Designing a minibinder against a winged helix-turn-helix regulator

The target is a bacterial transcriptional regulator of the winged helix-turn-helix family. The site is mostly helical. It runs along a helix near the start of the chain, which mixes nonpolar, polar and charged side chains, and continues onto a neighbouring patch of helices and loops.

Target sequence: MSCHDPEKLKQVLIWIGVANQLTTARFNQLMTESSLPLPQFTMLNHFSRDPRQARTITQLASAFQANQPAITKTVQHLIKKGYLDVQVSQEDKRVKYHSITALGLEAHQKAISCILPDAQLIFSEWSPEEIDAIHHSLFRLKNWLDDHRDTVVGNNNEA

The binder has 65 residues and meets the target with two helices and the loop between them.

Starting binder sequence: SKENKAIRQELEKHIKAAYKMLKEAIDNGEEELFVQMLARQLAFLAALYEMAEGTAEEVEEIMNQ

Folding the sequences together gives this model.
């Protein structure tokens, strides 16, 4: 039976929300020394997962669930810093592809070097088994949510 | 319930912190993407407060503190 305790499911969602707020506040404090504001770090992190993959503004807006003007402004900041390149598509000159530069990868790695010692502190009393469990569970959740963005229960009620 | 009351009390401080951070980001002219991220976090925390048997009026009162 896959019907879980509703109270436990609520608590899981609540702690995800609370942990997100707390880590955002914490990372914002850590970024004060890097000259890389949190939204710029988050965007470089996205590119760093596959540095060879170029992305359009539309793809980035979908990935971050944000509107295109906000994405464009952050991308423009990163281009000015030399952290992203932009190239116009040969097939359609209205399409622009963005990719991370070597300088952008270096900036991202520097920011990570500030974050990792703090992450070790945060989890300092966790066992390796606890780390493995949360890593596995969050990865499963992330993949399911990414794969099912358009299939929420309420949207299937024949609107 | 007693568990939901404890959760609401915990969420109250996080809602206050999220609202403060959002307000400061707006006042400081921070990047729009950051402001949108913070607004979404606050909205999610508010929804969680209501899932824990809170009301929208209580959330607004928390933010006005």
């Amino acid at each position: 039976m896959s019907c879980h305790d509703p109270e436990k499911l609520k608590q899981v969602l609540i702690w995800i929300g609370v942990a997100n707020q707390l880590t955002t506040a914490r990372f914002n404090q850590l970024m004060t020394e890097s000259s890389l504001p949190l939204p710029q770090f988050t965007m470089l992190n996205h590119f760093s997962r596959d540095p060879r993959q170029a992305r359009t503004i539309t793809q980035l807006a979908s990935a971050f669930q944000a509107n295109q003007p906000a994405i464009t402004k952050t991308v423009q900041h990163l281009i000015k810093k030399g952290y992203l390149d932009v190239q116009v598509s040969q097939e359609d000159k209205r399409v622009k592809y963005h990719s991370i530069t070597a300088l952008g990868l270096e900036a991202h790695q520097k920011a990570i070097s500030c974050i990792l010692p703090d992450a070790q502190l945060i989890f300092s009393e966790w066992s390796p088994e606890e780390i493995d469990a949360i890593h596995h569970s969050l990865f499963r959740l992330k993949n399911w949510l990414d794969d099912h963005r358009d299939t929420v229960v309420g949207n299937n009620n024949e609107a | 319930s007693k568990e939901n009351k404890a959760i609401r009390q915990e969420l109250e401080k996080h809602i206050k912190a999220a609202y403060k951070m959002l307000k400061e980001a707006i006042d400081n002219g921070e990047e729009e993407l950051f402001v949108q991220m913070l607004a979404r976090q606050l909205a999610f925390l508010a929804a969680l407060y209501e899932m824990a048997e809170g009301t929208a009026e209580e959330v607004e009162e928390i933010m006005n503190q």

Every structure and outcome here is computed by structure prediction, and none is measured. Each mutant is made from the running best, initially the starting design, and compared with it.

1. Q: The mutation A52E puts an acid in the binder's second helix, where Ala52 has no steady contact with the target. Does this mutant at least equal the running best?

A: Yes, it is predicted to surpass it, and A52E is carried forward. Glu52 forms a salt bridge with target Lys10 and rests against Ile14, though it also lies near the like-charged Glu7. Elsewhere, binder His14 gains a hydrogen bond to target Gln21, and binder Leu45 reaches target Gly17. An acid may suit this edge of the site, but no single contact can be credited.

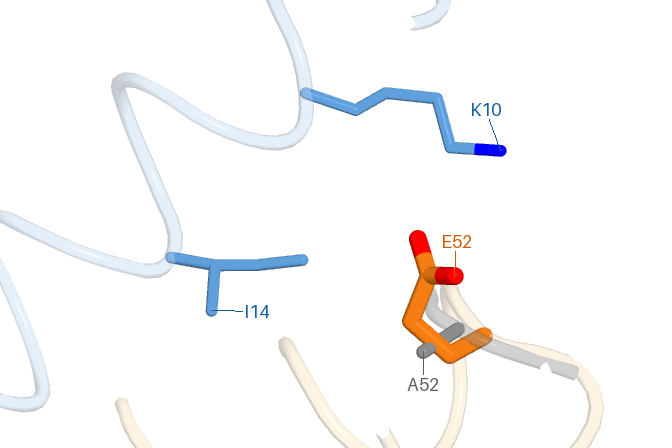
A52E beside target Lys10 and Ile14, with the old side chain gray, the new one orange and target residues blue. These views use one predicted model apiece and draw its polar contacts as dashes; only those that persist from model to model count as bonds in the text.

2. Q: Binder Leu33, early in the second helix, nestles against target Pro39, Ile71 and Thr74. Suppose L33F is introduced: what happens to binding?

A: It is predicted to weaken, so leucine stays. Phe33 keeps those partners and adds target Phe64 and Ala70, while binder Glu31 trades its packing against target Gln40 for a hydrogen bond to His77. The ring touches more residues but may fit the patch less well.

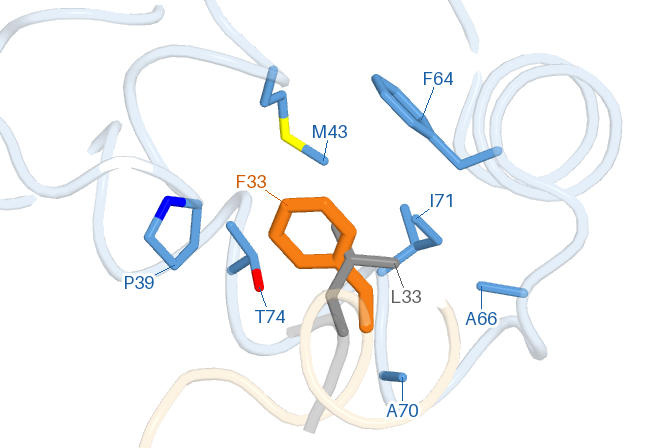
L33F among target Pro39, Phe64, Ala70, Ile71 and Thr74.

3. Q: Binder Leu48, in the second helix, lies against target Leu13 and Ile14. Does L48I improve binding?

A: No, predicted binding is worse, and the mutation is dropped. Ile48 retains only target Ile14, and hydrogen bonds are lost from binder His14 to target Gln21 and from binder Gln41 to the backbone of target Asn20. Isoleucine branches close to the main chain, where bulk may keep the helix from settling against the target.

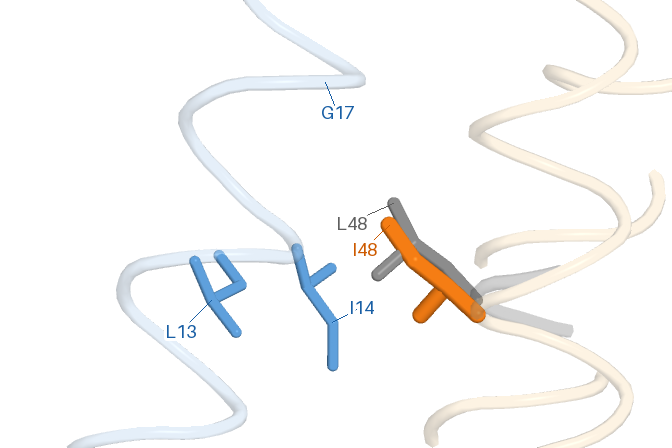
L48I beside target Leu13, Ile14 and Gly17.

4. Q: Midway along the second helix, binder Gln41 touches target Gln21 and hydrogen-bonds to Thr24 and the backbone of Asn20. How does the Q41N mutant bind compared with the running best?

A: It is modelled to bind more tightly, making A52E+Q41N the running best. Asn41 hydrogen-bonds to target Asn20 and Thr24. Binder Ala18 now meets target Gln21, which loses its bond to binder His14, and binder Gln36 gains a hydrogen bond to target Asn67. The shorter amide may let the proteins sit closer while still satisfying its polar partners.

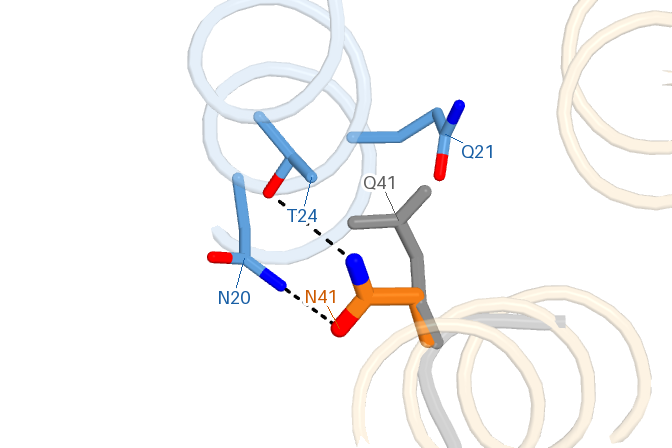
Q41N facing target Asn20, Gln21 and Thr24.

5. Q: With Asn41 in place, binder Leu33 still contacts target Pro39, Ile71 and Thr74. Is L33F an upgrade in this setting?

A: No, it is a large predicted downgrade and is set aside. Phe33 picks up target Phe64 and Ala66 but leaves Thr74. Binder Glu31 gains a hydrogen bond to target His77, yet binder Gln36 loses target Asn67 and the distant binder Leu11 loses target Ile14. This suggests that making room for the ring shifts the whole binder.

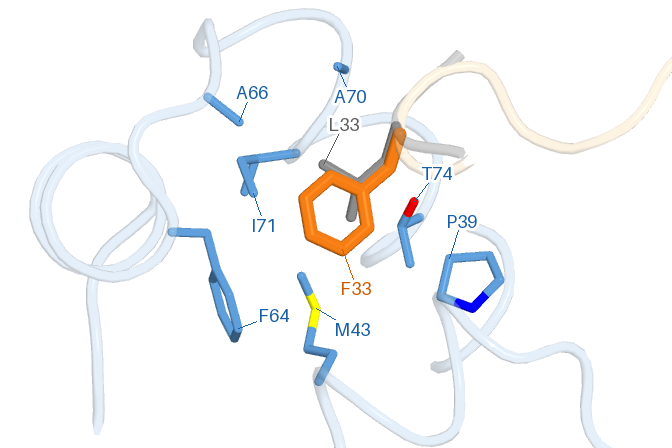
L33F with target Pro39, Phe64, Ala66, Ile71 and Thr74.

6. Q: His14, in the binder's first helix, leans on target Val18 and Leu22. Might the H14Y mutant be expected to bind more poorly?

A: No, predicted binding is similar, and histidine stays. Tyr14 covers the same target residues, so either flat ring seems able to serve this nonpolar surface.

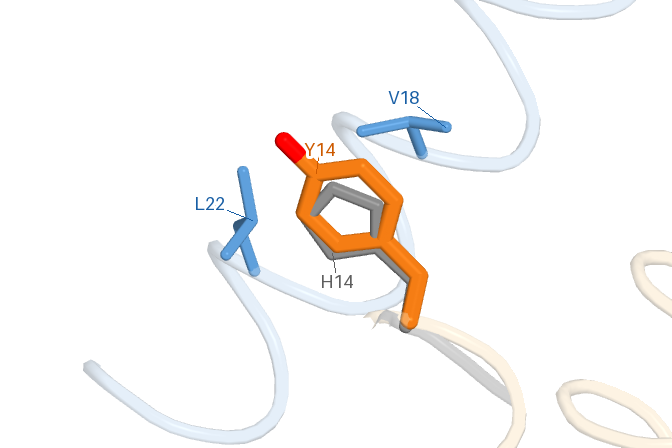
H14Y next to target Val18 and Leu22.

7. Q: Binder Glu52 pairs with target Lys10, touches Ile14 and sits near Glu7. E52D shortens it by one carbon. Is this mutant at least as good as the running best?

A: Yes, it roughly matches it in the prediction, though Glu52 is retained. Asp52 remains near target Glu7 but loses both the salt bridge and the Ile14 contact, and binder Met51 also lets go of target Ile14. The salt bridge therefore appears dispensable, and any benefit of an acid here may be less specific.

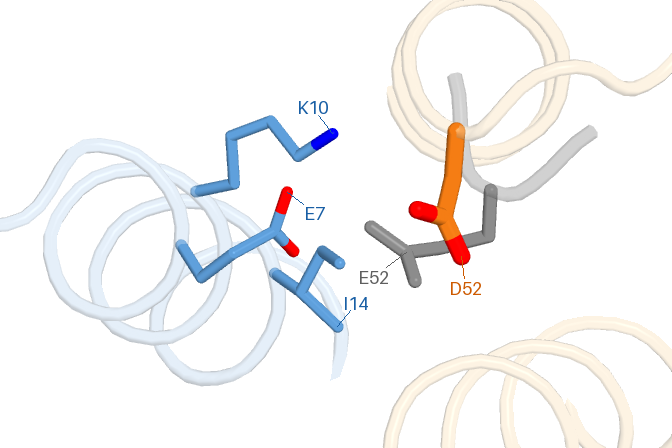
E52D near target Glu7, Lys10 and Ile14.

8. Q: Binder Asn41 hydrogen-bonds to target Asn20 and Thr24. Suppose N41L puts a nonpolar side chain of similar size there: what happens to binding?

A: It is expected to weaken sharply, so asparagine stays. The mutant cannot be placed on the target with confidence, leaving its contacts unknown. A leucine side chain makes no hydrogen bonds and would probably cover these polar groups without satisfying them.

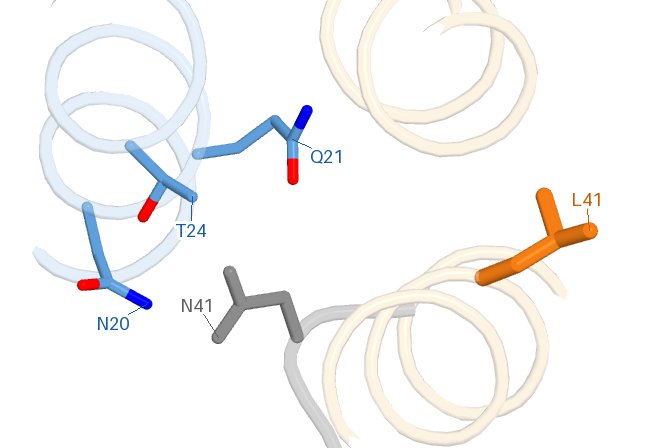
N41L overlaid on the earlier design's pose, with target Asn20, Gln21 and Thr24.

9. Q: One helical turn along, binder Leu45 sits over target Gly17, Val18 and Gln21. Does L45T improve binding?

A: No, computed binding is far worse, with no reliable arrangement of the complex, and Leu45 is kept. Target Gly17 has no side chain and probably leaves a hollow that leucine fills. The shorter, more polar threonine may be unable to do so.

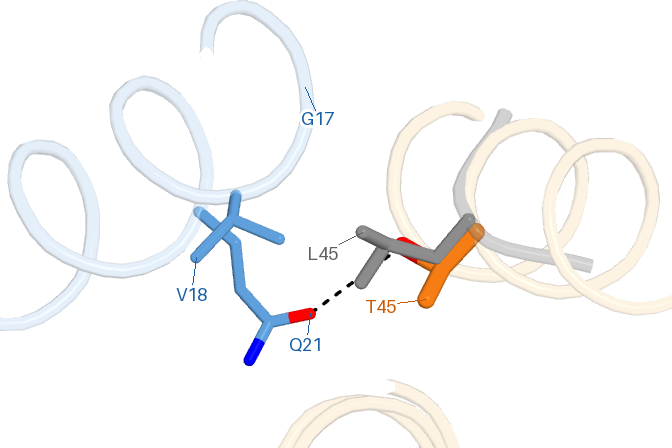
L45T opposite target Gly17, Val18 and Gln21.

10. Q: The binder's Leu38, in the second helix, only grazes target Thr24. How does the L38H mutant bind compared with the running best?

A: It is predicted to bind far more weakly and is discarded. Its position on the target is uncertain, and so slight an original contact does not explain the loss. Leucine may instead support the packing of the binder's own helices.

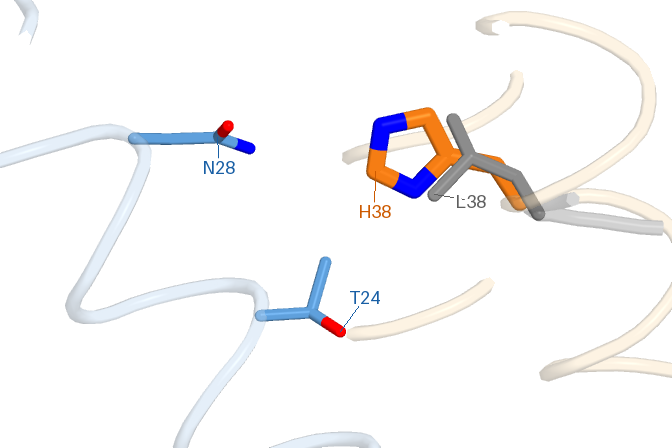
L38H near target Thr24 and Asn28.

11. Q: Binder Leu48 contacts target Leu13 and Ile14, and L48W replaces it with the largest side chain. Is that an upgrade over the running best?

A: No, the prediction is a steep downgrade, and the mutation is not kept. Trp48 holds both partners and adds target Lys10. Some packing is gained elsewhere, but binder Met51 loses target Lys10 and Ile14, and binder Asn41 loses its hydrogen bond to target Thr24. The added bulk plausibly wedges the helix out of position.

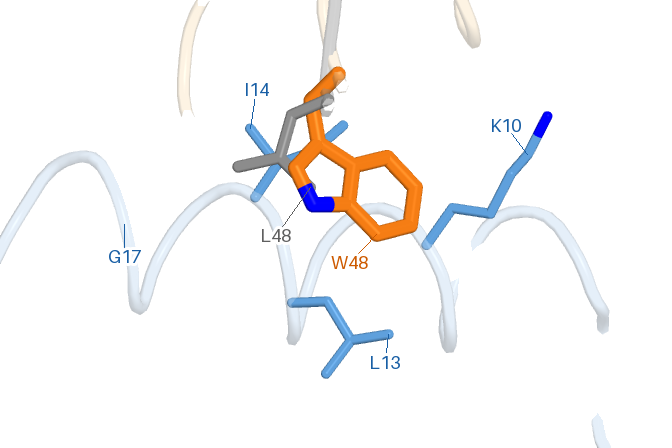
L48W beside target Lys10, Leu13, Ile14 and Gly17.

12. Q: L45A trims binder Leu45, which covers target Gly17, Val18 and Gln21, to a methyl group. Might this mutant be expected to bind more poorly?

A: Yes, much poorer binding is expected, and leucine stays. No trustworthy pose emerges. Alanine is nonpolar and favors helices, so this result and L45T together suggest that the position needs leucine's reach.

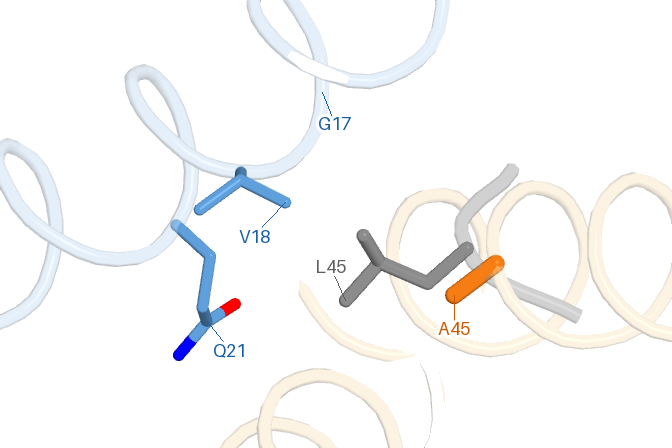
L45A opposite target Gly17, Val18 and Gln21.

13. Q: L33N places an amide where binder Leu33 meets target Pro39, Ile71 and Thr74. Does this mutant clear the bar set by the running best?

A: No, it is predicted to fall far short and is dropped. Its binding geometry is unresolved, but burying an amide against this largely nonpolar patch is probably costly. Alongside L33F, the result points to a need for both moderate size and hydrophobic character.

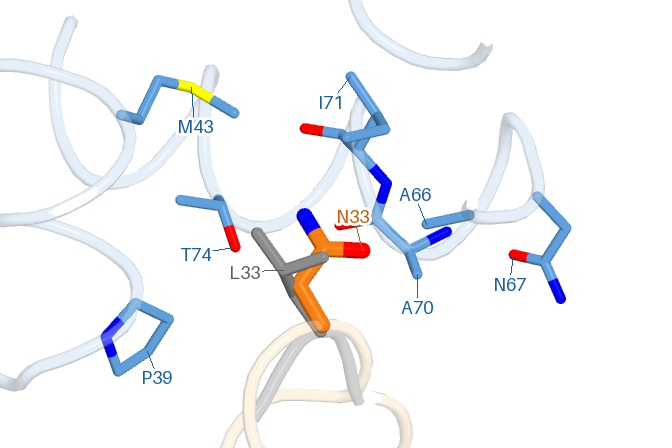
L33N overlaid on the earlier design's pose, with target Pro39, Ala70, Ile71 and Thr74.

14. Q: Binder Leu38 makes only glancing contact with target Thr24. Suppose L38F enlarges it while keeping it nonpolar: what happens to binding?

A: It is predicted to weaken greatly, with no dependable placement, so Leu38 remains. A polar ring and a nonpolar ring both fare badly here, which hints that shape matters, although the target contacts do not show why.

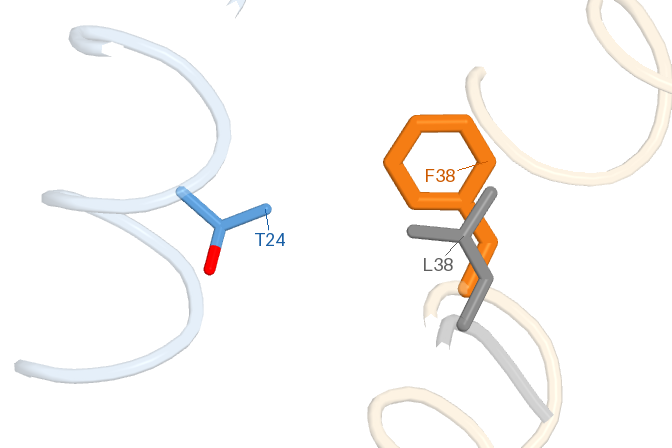
L38F near target Thr24.

15. Q: Binder Met51, late in the second helix, lies along target Lys10 and Ile14. Does M51E improve binding?

A: No, modelled binding is worse, and methionine is retained. Glu51 merely brushes target Lys10, forms no salt bridge and loses Ile14. A nearby opposite charge apparently does not repay the loss of methionine's nonpolar packing.

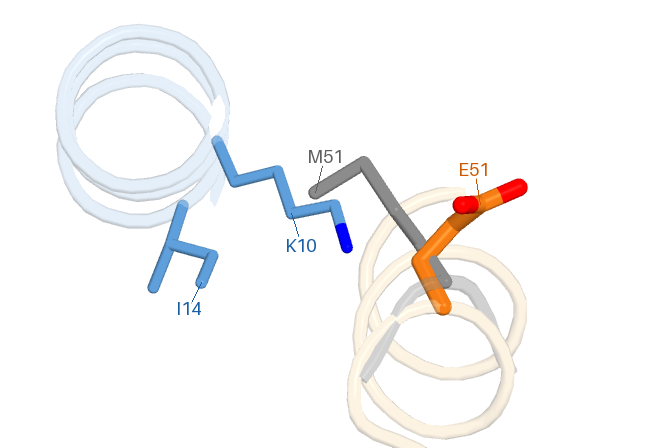
M51E beside target Lys10 and Ile14.

16. Q: Glu31, in the binder's loop, rests against target Pro39, Gln40 and His77 and hydrogen-bonds to Gln40 and Thr74. How does the E31L mutant bind compared with the running best?

A: Far more weakly, according to the prediction, and it is not carried forward. The complex has no convincing pose. Leucine cannot replace the carboxylate's hydrogen bonds, which may anchor this end of the binder.

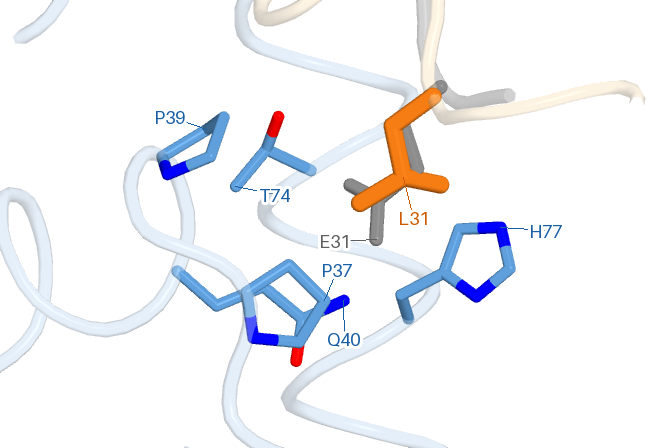
E31L among target Pro37, Pro39, Gln40, Thr74 and His77.

17. Q: E31D keeps the charge of binder Glu31 but shortens the side chain that bonds to target Gln40 and Thr74. Is it an upgrade?

A: No, it is a major predicted downgrade, again without a reliable placement, and Glu31 stays. Charge alone seems insufficient. The carboxylate probably needs glutamate's full length to reach its partners, whereas the same shortening at binder position 52 makes little difference.

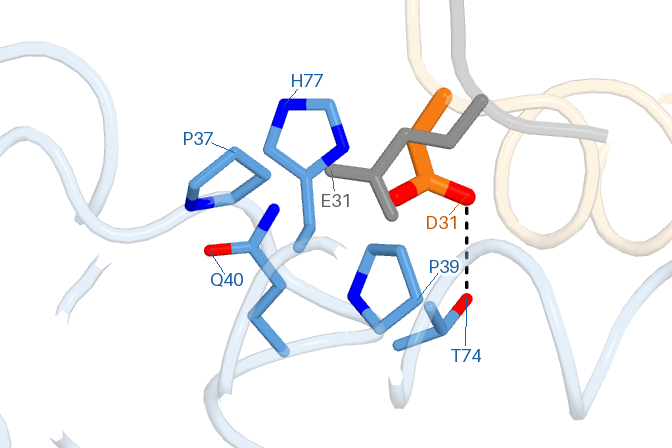
E31D among target Pro37, Pro39, Gln40, Thr74 and His77.

18. Q: L48G removes the side chain with which binder Leu48 touches target Leu13 and Ile14. Might this mutant be expected to bind more poorly?

A: No, it is predicted to bind far better and becomes the running best. Gly48 scarcely reaches target Ile14, binder Met21 gains contact with target Thr24, and binder Glu52 loses its salt bridge to target Lys10. These contacts alone do not explain the gain. Since isoleucine and tryptophan both do worse than leucine, relief of crowding is a reasonable inference, even though glycine usually destabilizes a helix.

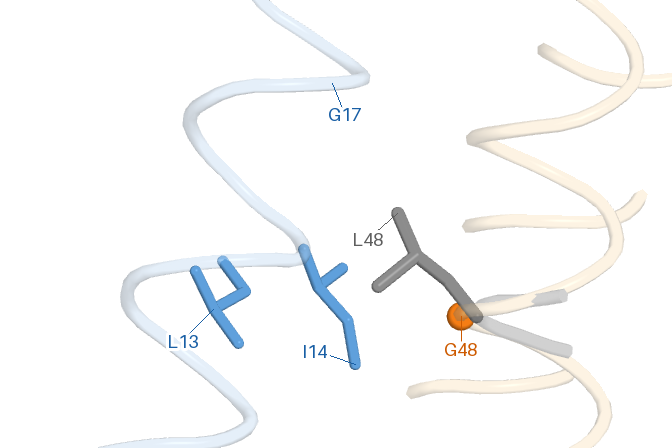
L48G beside target Leu13, Ile14 and Gly17.

The best design overall is Q41N+L48G+A52E. It is predicted to bind far better than the starting design, and its interface is modelled with confidence.

Final binder sequence: SKENKAIRQELEKHIKAAYKMLKEAIDNGEEELFVQMLARNLAFLAAGYEMEEGTAEEVEEIMNQ

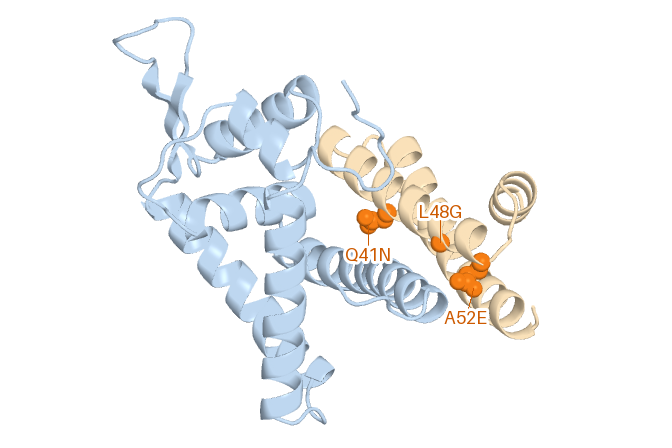
The final complex, with the target pale blue, the binder pale orange and the side chains that differ from the start as orange spheres.

The predictions favor a binder that combines well-sized nonpolar side chains with polar groups of suitable length. Binder Leu33 suits target Pro39, Ile71 and Thr74, while binder Leu45 covers target Gly17, Val18 and Gln21. A short amide at binder position 41 serves target Asn20 and Thr24, and a full-length glutamate at binder position 31 reaches target Gln40 and Thr74. Opposite target Leu13 and Ile14, glycine is the best residue tried at binder position 48. The binder's Leu38 and Met51 are worth keeping, whereas its position 14 accepts histidine or tyrosine and its position 52 accepts either acid.

Within the binder, the predictions disfavor phenylalanine or asparagine at 33, rings at 38, shorter side chains at 45, leucine at 31 or 41, aspartate at 31, glutamate at 51, and extra bulk or branching near the backbone at 48. Against this target, fit appears to matter more than how many residues a side chain touches.